The starting design is an antibody Fv set against a TRASH domain-containing protein from Bacillota. Its heavy-chain loops lie across the target's strands, while its light chain meets the neighbouring loops.

Target sequence: MKLQEVDSSTSYHSGYGAGSGEVIREEYKCPCGNGKVIYEKDDIPGFKETNIYSTCKECDEKFEFGRGTAKEKK

Starting design: VH: EVQLVESGGGLVQPGGSLRLSCATSGYYLSGFAMHWMRQAPGKGLEWVAGISIYEGIISYADSVKGRFTISVDKSKNTLYLQMNSLRAEDTAVYYCARLIRPFLRYPEHNRDVWGQGTLVTVSS VL: DIQMTQSPSSLSASVGDRVTITCRASQDISGFLNWYQQKPGKAPKLLIYYADRLESGVPSRFSGSGSGTDYTLTISSLQPEDFATYYCQQRSGDKITFGAGTKVEIK

All structures and outcomes here come from a structural model, so they are plausible predictions that no experiment has checked. Binder residues carry H: or L: for the heavy or light chain, and target residues have no prefix. Numbering is sequential along each chain rather than by an antibody scheme.

In CDR-H3, H:Arg101 forms salt bridges with Glu40 and Asp42, H:Pro102 rests on Phe47, and H:Tyr106 hydrogen-bonds to Glu27. On either side, H:Gly31 and L:Gly93 pair backbone to backbone with Ile52 and Gly46, respectively.

## Step 1: H:Phe32

With tyrosine in place of H:Phe32 in CDR-H1, predicted binding is improved, and the edit is kept. Phenylalanine lies against Asn51 and Tyr53, tyrosine against Tyr53 alone. Elsewhere, H:Arg105 gains a salt bridge with Glu27 and the H:Phe103 backbone bonds to Arg25, while H:Arg101 loses its bond to the Glu49 backbone. The new hydroxyl has no evident partner, so the benefit may be indirect.

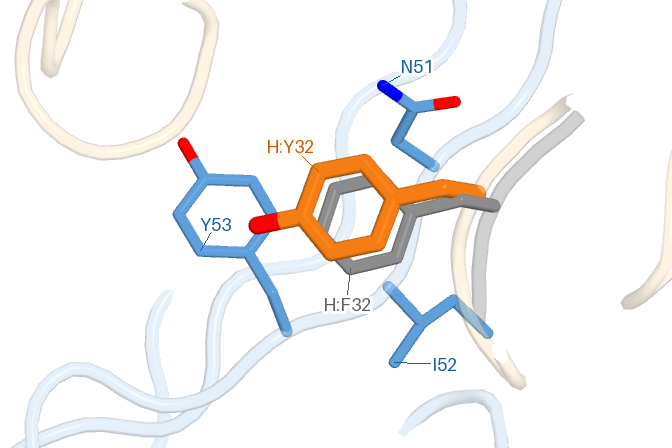
Tyrosine (orange) in place of H:Phe32 (gray), with the target's Asn51, Ile52 and Tyr53 in blue. Only one of the repeated predictions is pictured each time, with dashes for its possible hydrogen bonds; the text counts only contacts that most of the models share.

## Step 2: H:His109

Tyrosine in place of H:His109 in CDR-H3 improves predicted binding and is carried forward. Both rings sit on Tyr53 and Thr55, and the larger one may cover this patch more fully. H:Tyr28 also settles against Phe65 and bonds to its backbone, which could contribute.

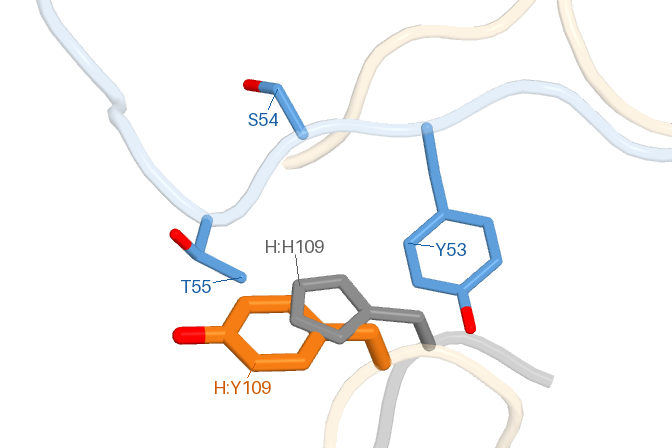
Tyrosine in place of H:His109, beside the target's Tyr53, Ser54 and Thr55.

## Step 3: L:Arg91

With tyrosine in place of L:Arg91 in CDR-L3, predicted binding is reduced, so arginine stays. Tyrosine keeps the contact with Phe47 but gives up the salt bridge to Glu49. The likely cost is that it adds a bulky ring and gains nothing to offset the lost charge pair.

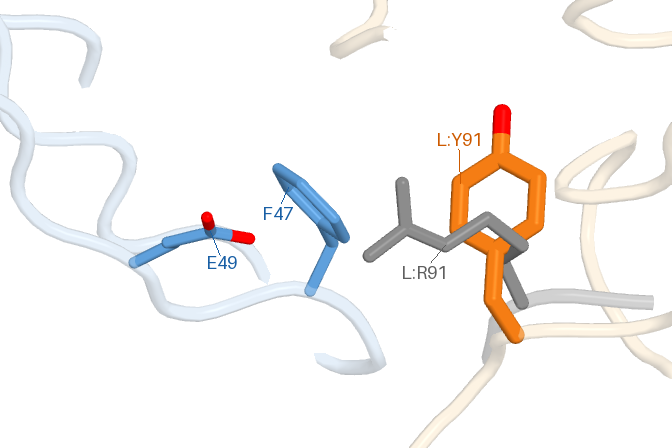
Tyrosine in place of L:Arg91, with the target's Phe47 and Glu49.

## Step 4: H:Tyr106 and L:Ser30

Proline in place of H:Tyr106 in CDR-H3, together with methionine in place of L:Ser30 in CDR-L1, reduces predicted binding. Neither is kept. The tyrosine hydrogen-bonds to Glu27 and Lys36 and lies over Ile38 and Tyr53, whereas proline reaches only Arg25. Methionine loses the serine's contact with Tyr16 and merely grazes Pro45 and Gly46. The whole binder moves, and H:Arg101 loses its salt bridge with Asp42. Removing the tyrosine is a plausible cause, but the two edits cannot be separated.

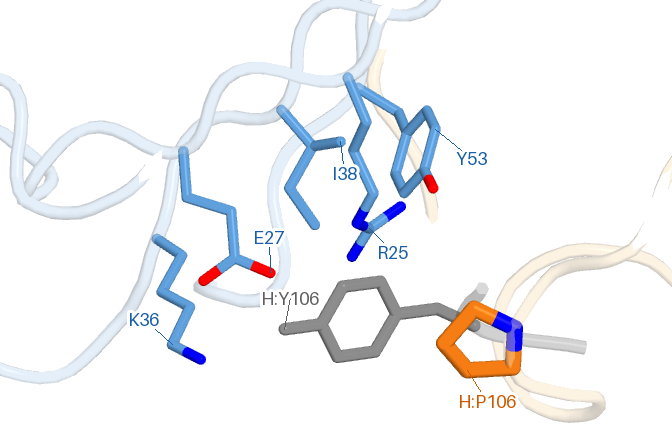
Proline in place of H:Tyr106, with the target's Arg25, Glu27, Lys36, Ile38 and Tyr53.

## Step 5: H:Ser52

Glutamine goes in place of H:Ser52 in CDR-H2, and predicted binding is improved. The short serine only brushes Thr50. Glutamine reaches far enough to bond to the Lys48 backbone and lie against Glu49, which probably explains the gain. Farther off, H:Lys74 pairs with Glu64, and H:Tyr28 moves from Glu64 and Phe65 to Asp60 and Glu61. This becomes the best design so far.

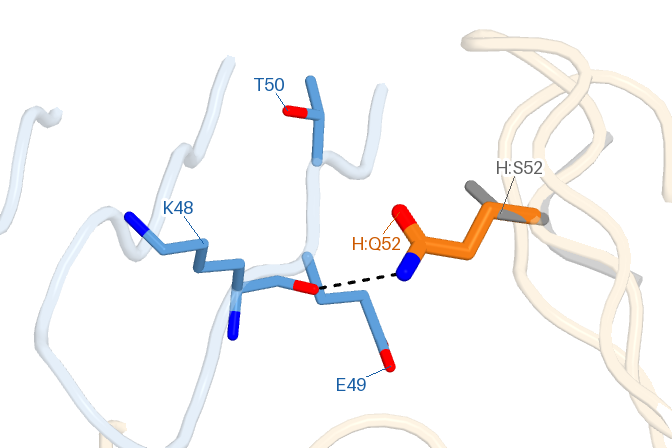
Glutamine in place of H:Ser52, near the target's Lys48, Glu49 and Thr50.

## Step 6: H:Gly31

Arginine in place of H:Gly31 in CDR-H1 reduces predicted binding and is dropped. The backbone pairing with Ile52 survives. The side chain adds contacts with Ile52, Tyr53 and Phe65, bonds to the backbones of Asp60 and Phe63, and forms a salt bridge with Asp60. However, it also approaches the positive Lys73, while H:Lys74 loses Glu64 and H:Tyr106 leaves Tyr53. Repulsion and these losses may outweigh the added contacts.

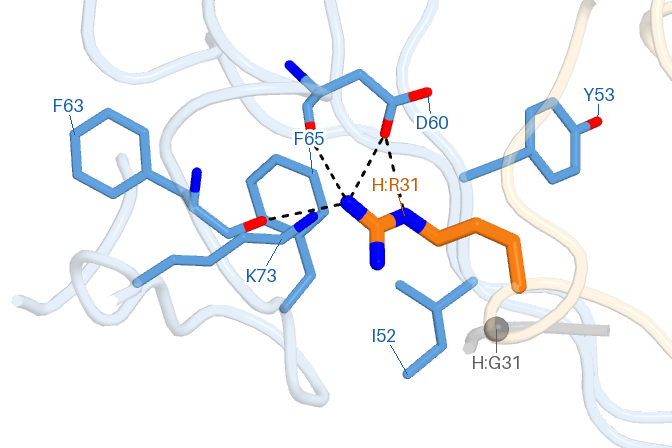
Arginine in place of H:Gly31, among the target's Ile52, Tyr53, Asp60, Phe63, Phe65 and Lys73.

## Step 7: H:Tyr106

With histidine in place of H:Tyr106, predicted binding is essentially unchanged, and tyrosine stays. Histidine still bonds to Glu27 and rests on Ile38 and Tyr53, but makes no bond to Lys36. This suggests that a polar ring reaching Glu27 is enough, and that the Lys36 bond is dispensable.

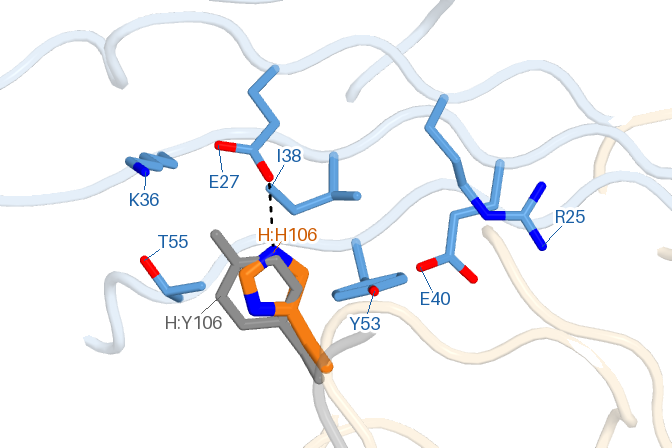
Histidine in place of H:Tyr106, with target residues including Glu27, Lys36, Ile38 and Tyr53.

## Step 8: H:Tyr106 and H:Tyr109

Phenylalanine in place of H:Tyr106 and arginine in place of H:Tyr109 together reduce predicted binding, and both are discarded. Phenylalanine covers Ile38, Tyr53 and Thr55 but lacks the hydroxyl that bonds to Glu27 and Lys36. Arginine stays on Tyr53 and trades Thr55 for a salt bridge with Asp60. Meanwhile, H:Arg101 loses its salt bridge with Glu49. The missing hydroxyl, the missing ring at H:109, or both could be responsible.

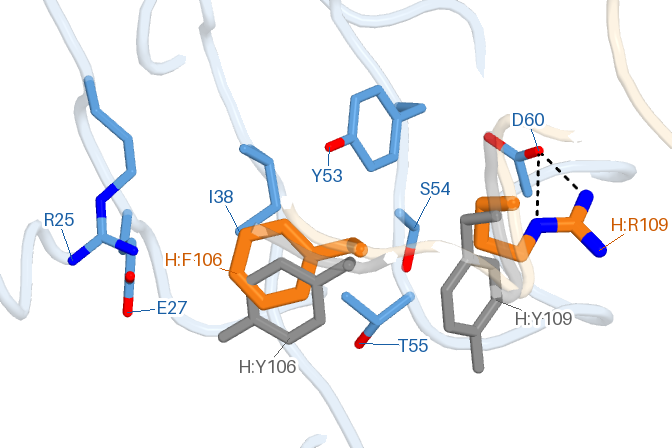
Phenylalanine in place of H:Tyr106 and arginine in place of H:Tyr109, near the target's Glu27, Ile38, Tyr53, Thr55 and Asp60.

## Step 9: H:Arg101

With glutamate in place of H:Arg101 in CDR-H3, predicted binding is greatly reduced, and the edit is rejected. In the best design so far, arginine forms salt bridges with Glu40, Asp42 and Glu49 and bonds to the Glu49 backbone. Glutamate keeps only the contact with Asn51 and puts a negative charge beside Glu49. H:Asn110 also loses its bond to Tyr53. This acidic cluster very likely needs a positive partner.

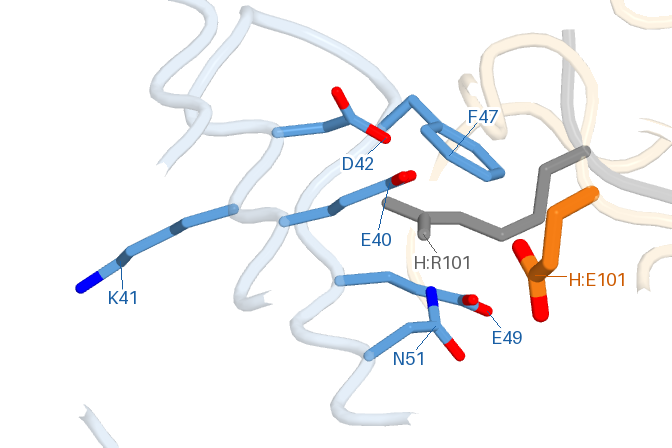
Glutamate in place of H:Arg101, with the target's Glu40, Asp42, Glu49 and Asn51.

## Step 10: H:Phe103

Leucine in place of H:Phe103 in CDR-H3 leaves predicted binding about the same and is not adopted. The ring's contacts with His13, Val23 and Ile44 disappear, and the leucine backbone bonds to Arg25. Either those contacts add little or the new bond compensates for them.

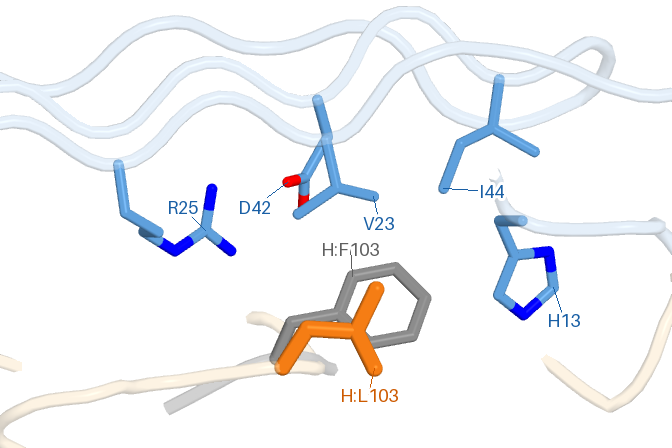
Leucine in place of H:Phe103, near the target's His13, Val23, Arg25 and Ile44.

## Step 11: H:Tyr28

With phenylalanine in place of H:Tyr28 in CDR-H1, predicted binding is effectively unchanged, so tyrosine remains. Both rings lean on Asp60 and Glu61, and the hydroxyl appears to contribute little in this arrangement.

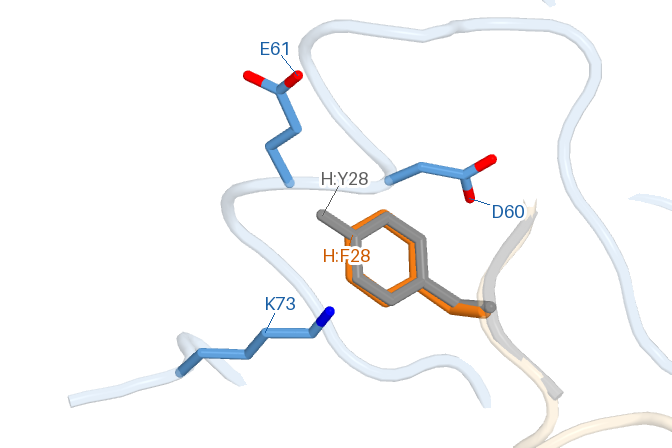
Phenylalanine in place of H:Tyr28, with the target's Asp60, Glu61 and Lys73.

## Step 12: H:Tyr109

Methionine in place of H:Tyr109 reduces predicted binding and is set aside. It touches Tyr53 and Thr55 just as tyrosine does. Elsewhere, H:Tyr28 shifts to Glu64 and Lys73, and H:Glu55 gains a salt bridge with Lys41. The contacts alone do not explain the drop. Since tyrosine outperforms both histidine and methionine, a broad, rigid ring may fit this surface best.

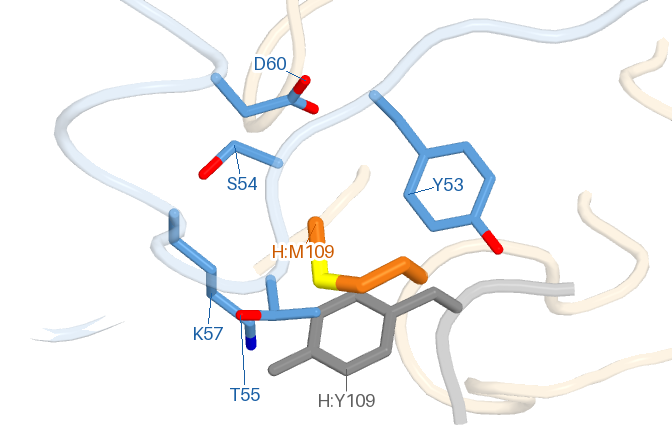
Methionine in place of H:Tyr109, with target residues including Tyr53, Thr55 and Asp60.

## Step 13: H:Pro102

Isoleucine goes in place of H:Pro102 in CDR-H3, and predicted binding is reduced. Either residue meets Phe47, but with isoleucine H:Arg101 no longer lies against Glu49, nor L:Phe32 against Ile44. Proline may hold the loop in a shape that positions its neighbours, and it is retained.

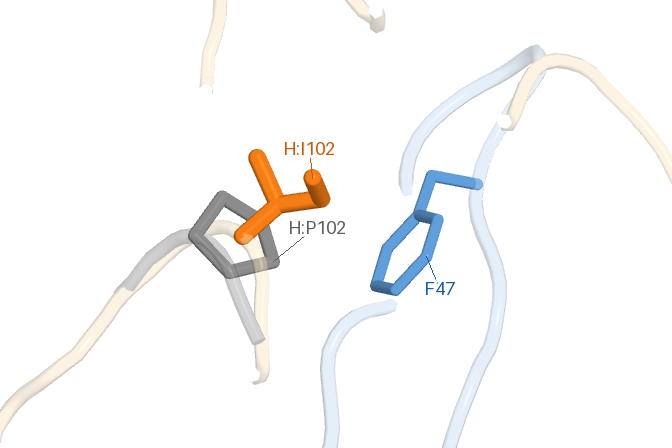
Isoleucine in place of H:Pro102, beside the target's Phe47.

## Step 14: H:Tyr54

With methionine in place of H:Tyr54 in CDR-H2, predicted binding is reduced, and the edit is dropped. Tyrosine spans Thr50, Ile52 and Gly66, while methionine touches only Ile52. H:Lys74 also loses its salt bridge as H:Tyr28 moves to Glu64 and Phe65. A flat ring probably bridges these strand residues better than a narrow, flexible chain.

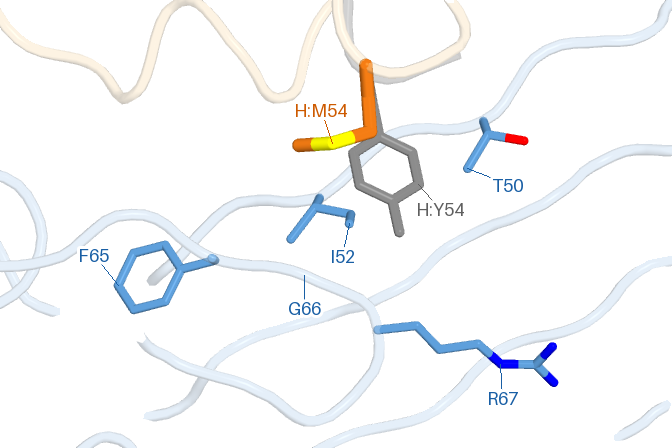
Methionine in place of H:Tyr54, near the target's Thr50, Ile52 and Gly66.

## Step 15: H:Arg105 and L:Arg91

Glutamate in place of H:Arg105 in CDR-H3, combined with proline in place of L:Arg91, improves predicted binding. Both are kept. Glutamate lies against Arg25 as the arginine did, and its negative charge should suit that neighbour better, although no salt bridge appears. Proline stays on Phe47 and gives up the salt bridge to Glu49.

The light chain also rearranges. L:Ile2 and L:Ile29 meet Tyr16, L:Asp28 pairs backbones with Gly17, and L:Phe32 leaves Gly46. The new loop contacts, absent with tyrosine in step 3, may offset the lost salt bridge. Neither edit is tested alone, so the gain belongs to the pair.

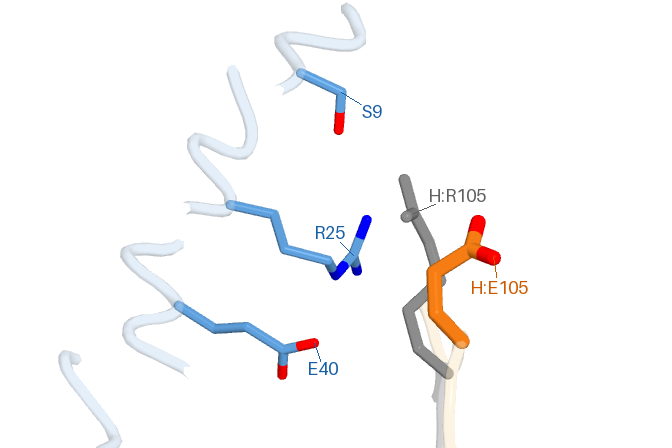
Glutamate in place of H:Arg105, with the target's Ser9, Arg25 and Glu40.

## The final design

The best design overall comes from step 15 and carries H:Tyr32, H:Gln52, H:Glu105, H:Tyr109 and L:Pro91. Its predicted binding is greatly improved over the start, and its interface is modelled with confidence.

Final design: VH: EVQLVESGGGLVQPGGSLRLSCATSGYYLSGYAMHWMRQAPGKGLEWVAGIQIYEGIISYADSVKGRFTISVDKSKNTLYLQMNSLRAEDTAVYYCARLIRPFLEYPEYNRDVWGQGTLVTVSS VL: DIQMTQSPSSLSASVGDRVTITCRASQDISGFLNWYQQKPGKAPKLLIYYADRLESGVPSRFSGSGSGTDYTLTISSLQPEDFATYYCQQPSGDKITFGAGTKVEIK

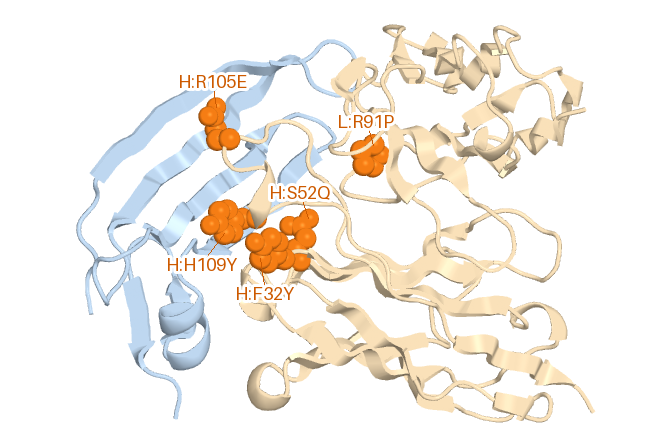
The final complex, with the target pale blue, the binder pale orange and the side chains that differ from the start as orange spheres.

## What this target wants

The predictions most clearly favor arginine at H:101, facing the acidic Glu40, Asp42 and Glu49, with proline beside it at H:102. Across the strands they favor tyrosines at H:32 and H:109 on Tyr53 and at H:54 over Thr50 and Ile52. They also favor a hydrogen-bonding ring at H:106 for Glu27, either tyrosine or histidine, and glutamine at H:52 to reach the Lys48 backbone. Glutamate at H:105 and proline at L:91 are favored as a pair. There is some latitude at H:28, which accepts phenylalanine, and at H:103, which accepts leucine.

Above all, the predictions argue against a negative charge at H:101. They also disfavor arginine at H:31, methionine at H:54 or H:109, isoleucine at H:102 and tyrosine at L:91. Removing the polar ring at H:106 looks unfavorable too, though that evidence comes only from paired edits.